Designing a minibinder against an HPt domain-containing protein

Our target is an HPt domain-containing protein from a Bacteroidota bacterium. The site is mostly helical, with hydrophobic side chains bordered by polar and charged ones.

Here is the target: MNCKEAKSTNNMKGKLYDLSQVKMFLGNDKQQLGNMISIFVSETPLMIQALNDNMQSYNLDEVRFYAHKLKSSIDLFQINGLQQDIRSLEKLAGEKNNVATIQQYVSDITNTLEVVIEEIRKEA

And here is our starting binder, 75 residues long: MDVVDEVKEMIRSGEIKNPGDLEYYLNYLKRKKTLEELKQDYIALIKEILSSEEDLGDYFEVIMKKYKEVVAEMQ

A model of the two together, with the target as the first chain:
């Protein structure tokens, strides 16, 4: 047993996101919760496509731009496994070094976001 | 004009240039509105940040900070 597991936010059945923050903000307003989830589900695939397209074209300024935009969604829905990764991607893309590492971050982040989209859709 | 349109116009005009300017405006709204009205304003601002073609992410942290304060006061 690993005794250092205090404060893991993703232990609830292995979920990649946590709606507790959004629910605290919205109270029992299920319509607003559904609306906010709908925005995430509709907008995030567009940002995934933009990340992938710009990574393929080595447009690292655009990779940085979309990484920066994604931080808000990742923080709001507490996609805690990505919070450090998205910030690392933004930083590395801005420095324009370690292109292979940048590409790996884009791949890992977008793959995780695709899974989150599928799972969070069921909550709306 | 709703709060989202007003904030975007203030950014466009240069009246809001950084998160501190937005915080000043949000403090003004706090003096003029009920907690429920503020809550709805913050929800609308968060939705705009998530859906906007522009990168409004620098304002997200301030909006979340002020929203947490409003939620705490409602309890």
């Amino acid at each position: 047993m690993n005794c250092k597991e205090a404060k893991s936010t993703n232990n609830m059945k292995g979920k990649l996101y946590d709606l507790s923050q959004v629910k605290m903000f919205l109270g029992n307003d299920k319509q607003q919760l559904g609306n906010m989830i709908s925005i995430f589900v509709s907008e995030t695939p567009l940002m995934i496509q933009a990340l992938n397209d710009n990574m393929q074209s080595y447009n690292l300024d655009e990779v940085r731009f979309y990484a920066h935009k994604l931080k808000s969604s990742i923080d709001l829905f507490q996609i805690n496994g990505l919070q450090q990764d998205i910030r690392s991607l933004e930083k590395l893309a801005g420095e324009k070094n370690n292109v292979a590492t940048i590409q790996q971050y884009v791949s890992d982040i977008t793959n995780t976001l695709e899974v989150v989209i599928e799972e969070i859709r069921k909550e709306a | 004009m709703d709060v989202v349109d007003e904030v975007k116009e203030m950014i466009r005009s240069g009246e809001i240039k950084n998160p501190g300017d937005l915080e000043y405006y949000l403090n003004y709204l706090k003096r003029k509105k009920t907690l429920e009205e503020l809550k709805q304003d913050y929800i609308a601002l968060i939705k705009e940040i998530l859906s906007s073609e522009e990168d409004l992410g620098d304002y997200f942290e301030v909006i979340m900070k002020k929203y947490k304060e409003v939620v705490a006061e409602m309890q």

The binder meets the site with helix 3, helix 4 and the loop between them. Every structure and outcome here is a computed prediction, untested by experiment. Each trial modifies the current lead, initially this starting design.

We begin with I43->M + V71->F. This variant is predicted to engage the target less strongly than the current lead. On helix 3, methionine keeps isoleucine's contact with target L26 and adds F25 and M36. On helix 4, position 71 shifts from target F25 to M24. We can't tell which replacement costs us, and we keep neither.

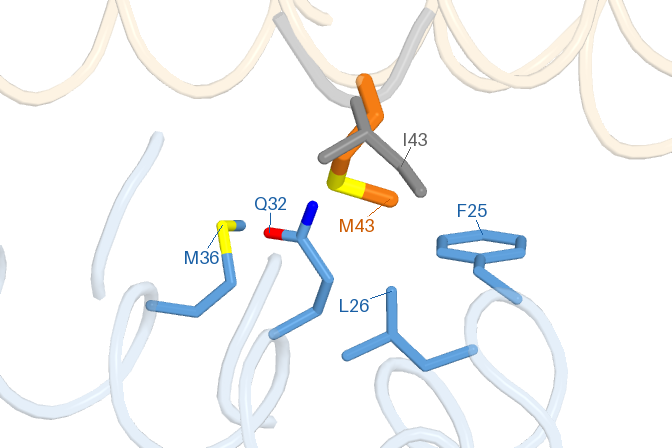
I43->M, with the old side chain gray, the new one orange, and target F25, L26, Q32 and M36 blue. These views use one predicted model apiece and draw its polar contacts as dashes; a bond that most other predictions lack is treated as absent in the text.

With K39->R + S52->G + E53->D in place, the target is engaged better in the model. Lysine rested against target L26, whereas arginine hydrogen-bonds to the backbone of F25 and L26. Glycine preserves a backbone bond to target K69, and binder D53 has no stable partner. Arginine's multiple hydrogen-bond donors may explain the gain, but its effect isn't isolated. All three carry forward.

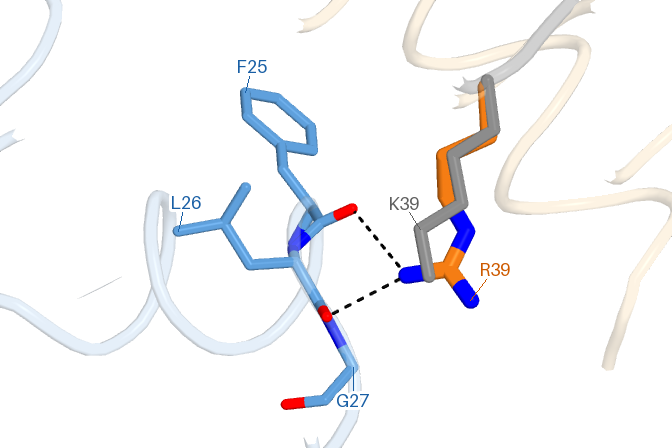
K39->R beside target F25, L26 and G27.

For L50->I + E54->D + F60->L, predicted binding deteriorates. Position 50 loses target S73 and F77, position 60 loses target D75 and L76, and position 54 stays against target F65. Although conservative, the two hydrophobic replacements may fill this surface less well. The lead stands.

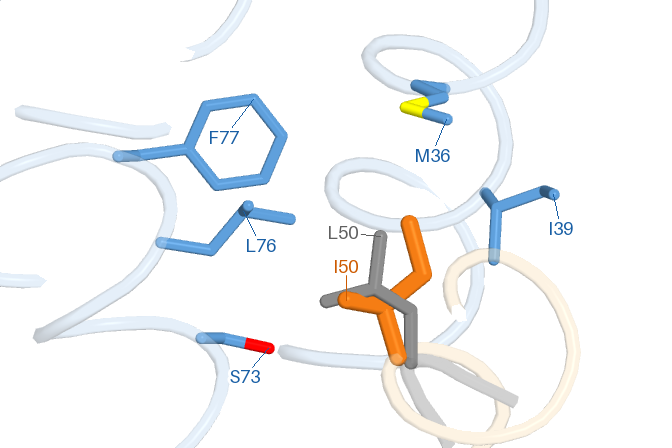
L50->I among target M36, I39, S73, L76 and F77.

Per the model, Q75->F probably impairs recognition of the target. The binder's terminal glutamine only grazed target M24, and phenylalanine finds no lasting contact. That hardly explains the loss, but glutamine stays.

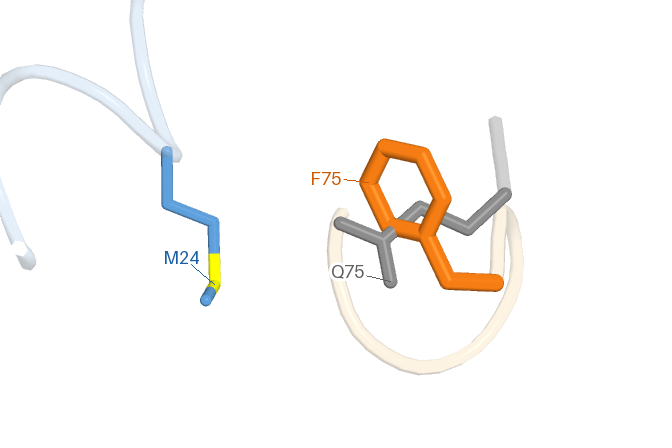
Q75->F with target M24.

Here's what L50->Y does: it sharply lowers predicted affinity. Leucine nestles among target M36, I39, S73, L76 and F77, while with tyrosine the binder can't be placed reliably. Presumably this largely hydrophobic pocket cannot accommodate a bigger ring with a polar tip. We keep leucine.

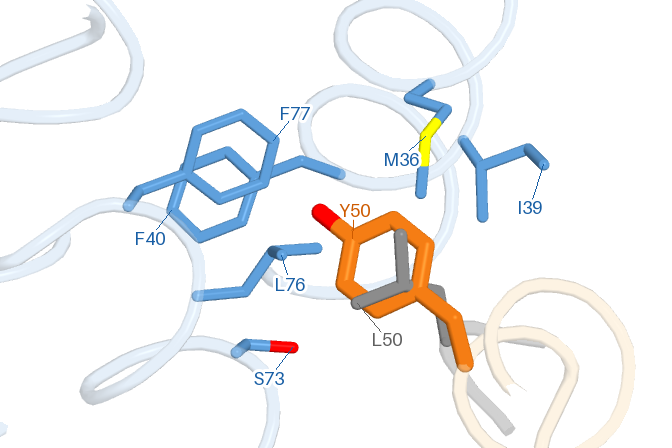
L50->Y among target M36, I39, F40, S73, L76 and F77.

I49->F + E54->Q may render the binder far less potent than the current lead, according to the model. Phenylalanine presses on target S72, which isoleucine only brushed, and glutamine stays against target F65. Elsewhere, binder K47 loses target N35. Perhaps the ring displaces helix 3, though the lost charge could also matter. We drop both.

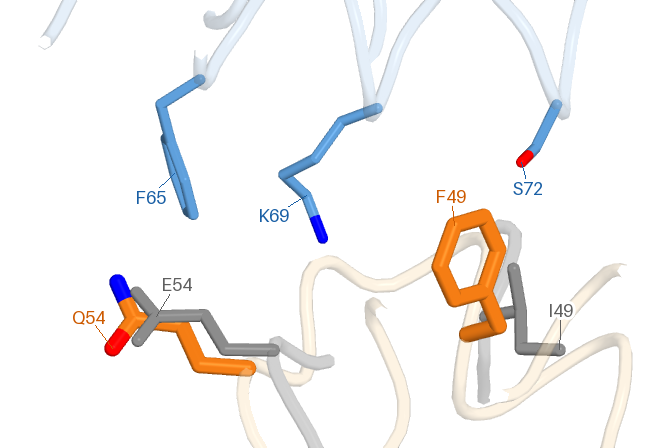
I49->F + E54->Q near target F65, K69 and S72.

The Q40->Y variant is predicted to engage the target about as strongly as the current lead. Glutamine's hydrogen bond to target Q32 gives way to glancing contact with D29 and Q32, suggesting that the bond is dispensable. With nothing gained, glutamine remains.

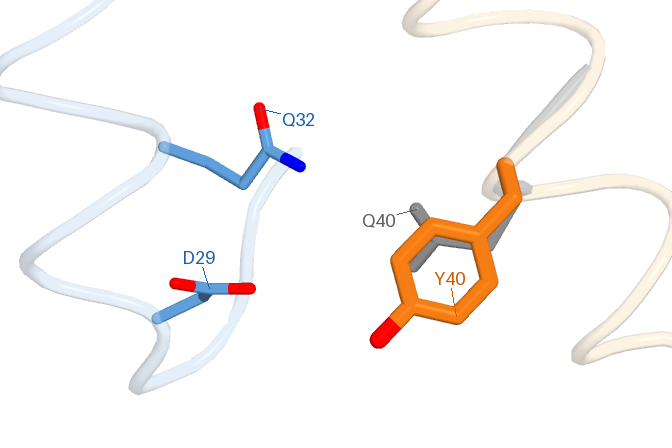
Q40->Y near target D29 and Q32.

With S51->K + D58->N in place, modelled engagement is better. Serine scarcely reached target I39, whereas lysine lies against it, presumably using its long hydrocarbon stem. In the loop, asparagine retains the hydrogen bond to target H68 while shedding a negative charge. Binder K47 loses some packing against target N35. Either replacement could be responsible, and both join the lead.

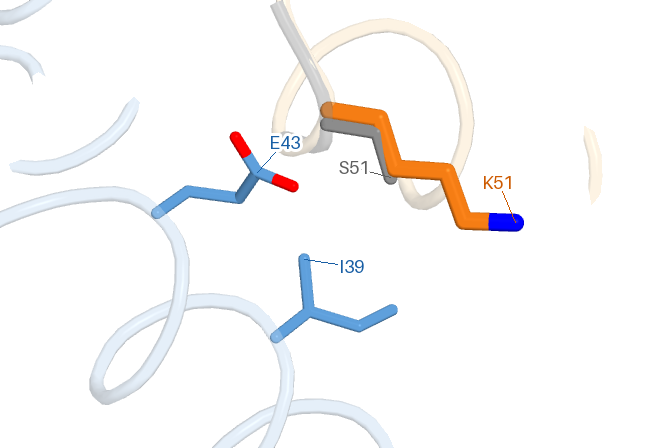
S51->K beside target I39 and E43.

For Y67->L, computed binding improves. This helix 4 position gives up a hydrogen bond to the backbone of target F25 but still leans on that residue. Binder F60 gains contact with target L76, while helix 3 loses some contacts. The smaller side chain may let helix 4 settle more comfortably. Leucine carries forward.

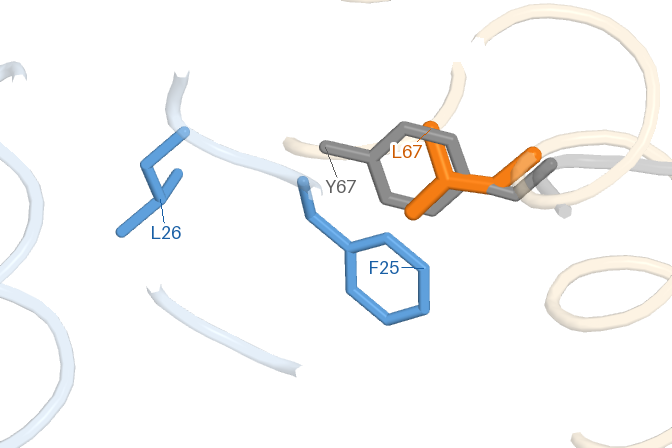
Y67->L beside target F25 and L26.

Per the model, I43->Y + F60->T probably impairs recognition severely. Tyrosine reaches beyond target L26 to Q32 and M36. Threonine hydrogen-bonds to target S72 but abandons D75 and L76, and binder R39 and K47 lose hydrogen bonds. Crowding at 43 and lost hydrophobic cover at 60 are both plausible causes. Neither replacement stays.

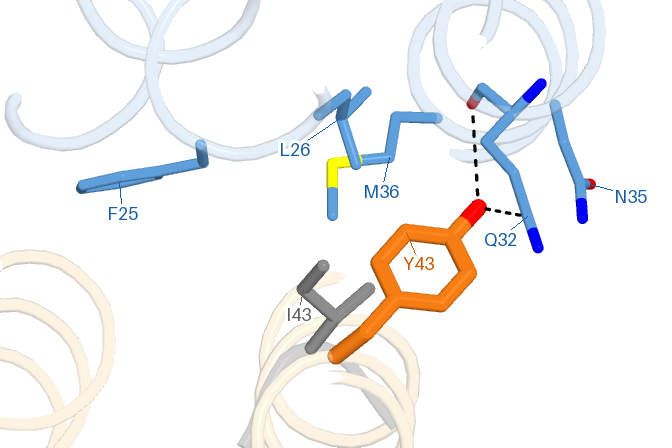
I43->Y among target F25, L26, Q32, N35 and M36.

Here's what K51->Y + E54->R + F60->K does: it greatly lowers predicted affinity. Tyrosine extends from target I39 to E43 and M47, and arginine forms a salt bridge with target E62. But lysine at 60 loses target L76 and only skims S72 and D75, while binder I46 and L50 also lose packing. The new contacts seem unable to repay losses at the hydrophobic centre, so the lead holds.

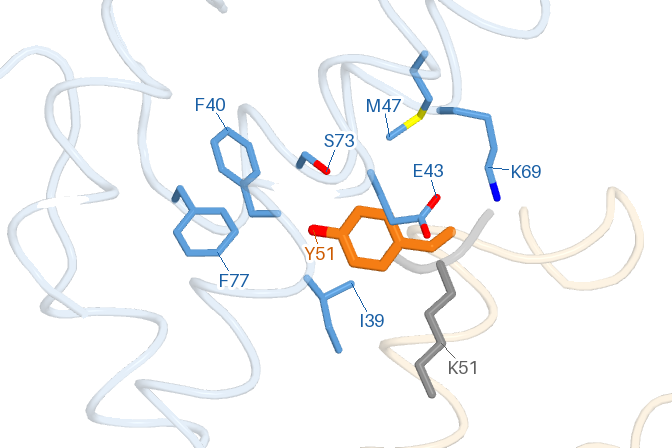
K51->Y with target residues including I39, E43 and M47.

K47->F is expected to leave the binder about equally potent. Phenylalanine keeps lysine's contacts with target M36 and I39, and lies against N35 instead of hydrogen-bonding to it. Nonpolar surface may matter more here than charge. We stay with lysine.

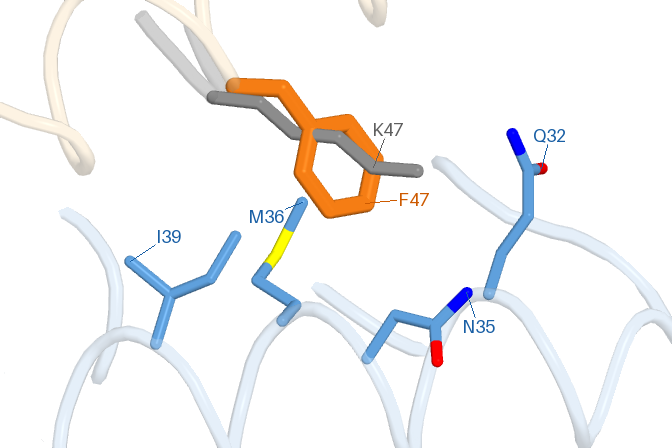
K47->F beside target Q32, N35, M36 and I39.

The K51->L + G57->A variant engages the target about as strongly as the current lead in the model. Leucine covers target I39, as lysine did, and also meets E43. Alanine, like glycine, makes only faint contact with target H68 and S72. Position 51 apparently needn't be charged, but we adopt neither replacement.

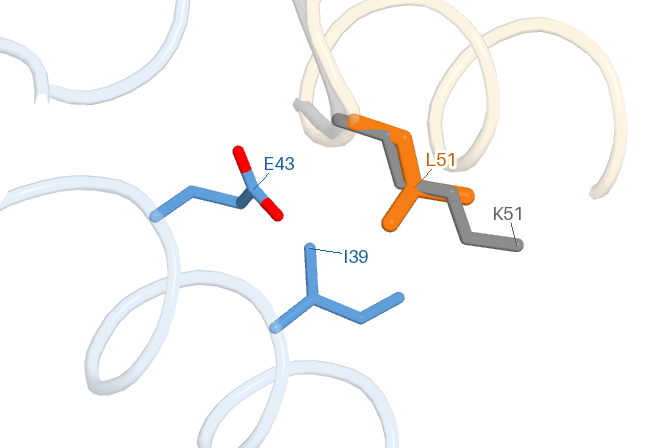
K51->L beside target I39 and E43.

With I43->L + N58->L + F60->E in place, predicted engagement is far worse. Position 43 still touches target L26, but position 58 loses its hydrogen bond to target H68. Glutamate at 60 gives up target L76 and brings negative charge near D75. Binder E61 also approaches that aspartate, while pairing with target R87. Repulsion and lost contacts may both contribute, and we discard the set.

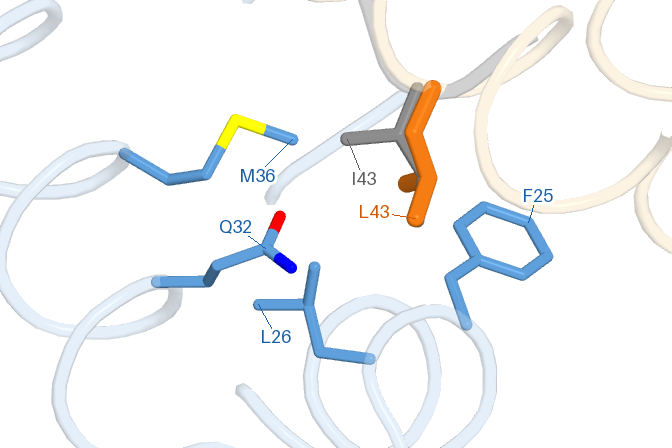
I43->L among target F25, L26, Q32 and M36.

For E61->D, computed binding persists essentially unchanged. Glutamate on helix 4 was just within reach of target R87, while aspartate sits near target D75. Like charges seem tolerable at this peripheral position. The lead keeps glutamate.

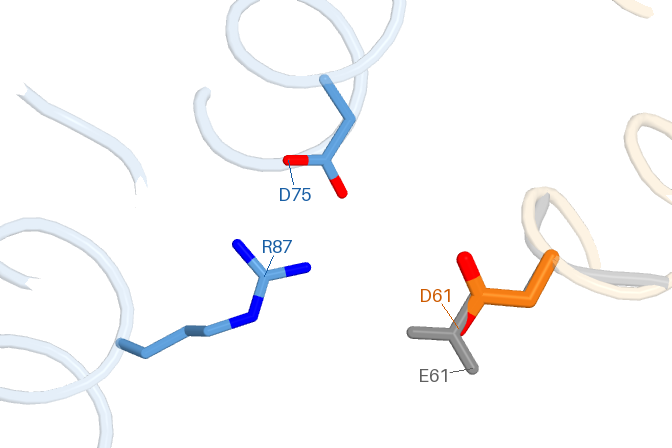
E61->D near target D75 and R87.

Per the model, I43->F probably impairs recognition. The ring adds target F25 and M36 to the existing L26 contact, but binder K47 loses its hydrogen bond to target N35. Here position 43 changes alone, and the result suggests that extra bulk disturbs the neighbouring fit. Isoleucine stays.

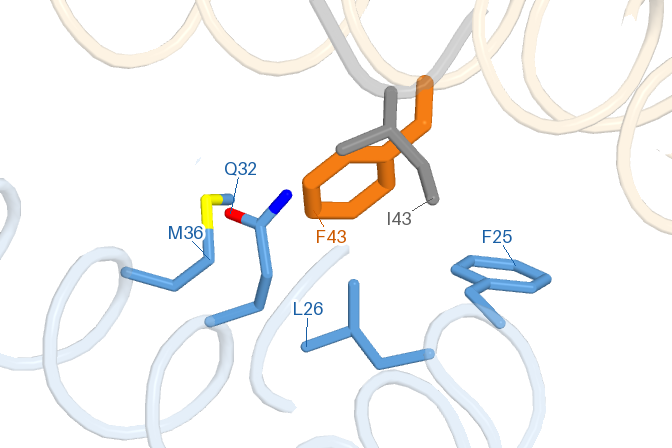
I43->F among target F25, L26, Q32 and M36.

Here's what R39->F + K68->F does: it lowers expected affinity. Position 39 trades its hydrogen bond to the backbone of target F25 for packing. Position 68 spreads from target F25 onto Q21 and M24, while binder V71 loses that methionine. The rings may displace more useful interactions, though we can't separate their effects. We keep neither.

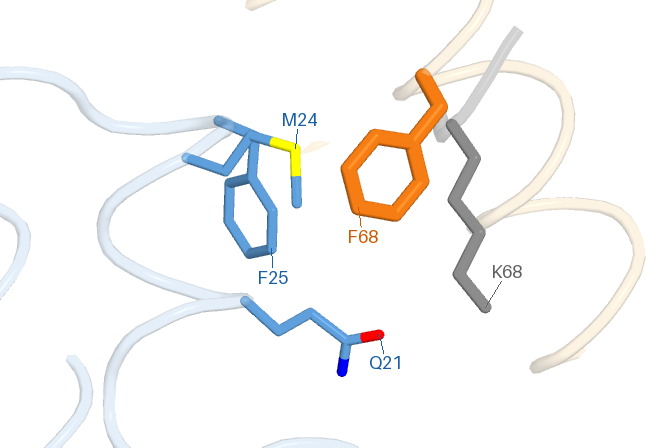
K68->F beside target Q21, M24 and F25.

E54->D may leave the binder about as potent as the current lead, the model suggests. Aspartate forms a salt bridge with target K69, which glutamate hardly reached. Such a pair on a loop may gain little in competition with water. The lead is unchanged.

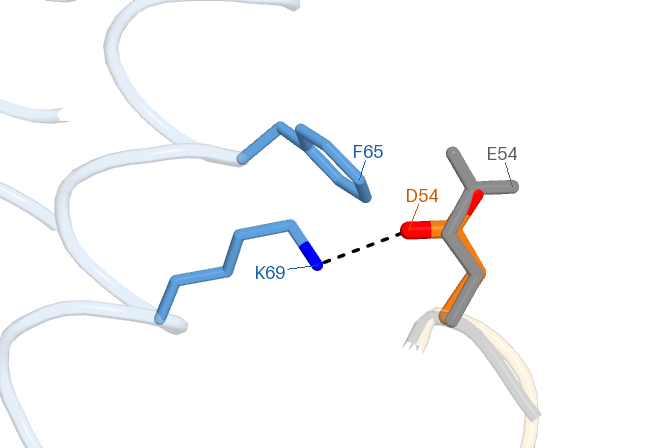
E54->D near target F65 and K69.

Our best design therefore carries K39->R + S51->K + S52->G + E53->D + D58->N + Y67->L. It is predicted to bind far better than the start, and its interface is modelled with confidence.

Here is its sequence: MDVVDEVKEMIRSGEIKNPGDLEYYLNYLKRKKTLEELRQDYIALIKEILKGDEDLGNYFEVIMKKLKEVVAEMQ

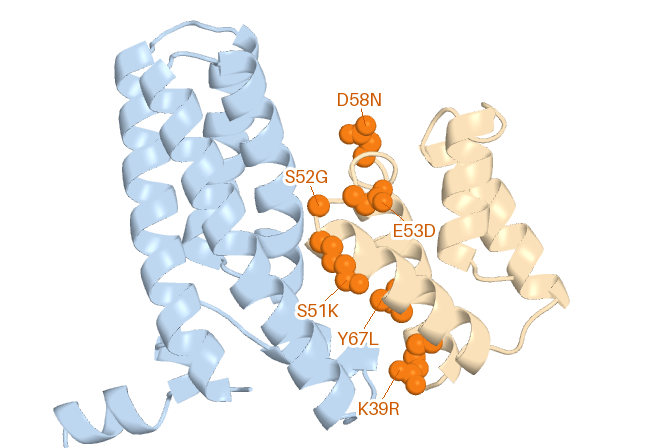
The final complex, with the target pale blue, the binder pale orange, and side chains that differ from the start as orange spheres.

So what does this target want? The predictions favor a closely fitted hydrophobic centre: binder L50 against target M36, S73 and L76, binder F60 across target S72, D75 and L76, and binder I46 also on that leucine. Nearby, they favor compact isoleucine at 43 against target L26, and leucine over tyrosine at 67, which joins binder M64, K68 and V71 around target F25.

At the rim, the favored design hydrogen-bonds through binder R39 to the backbone of target F25, through binder G52 to target K69, and through binder N58 to target H68, although none of these was tested alone. Binder positions 47 and 51 appear to accept either lysine or a suitable nonpolar side chain over target I39.

The predictions argue against aromatic bulk at binder positions 43 and 50, and every combination that removes binder F60 fares worse. Above all, they favor preserving the central fit over simply adding contacts.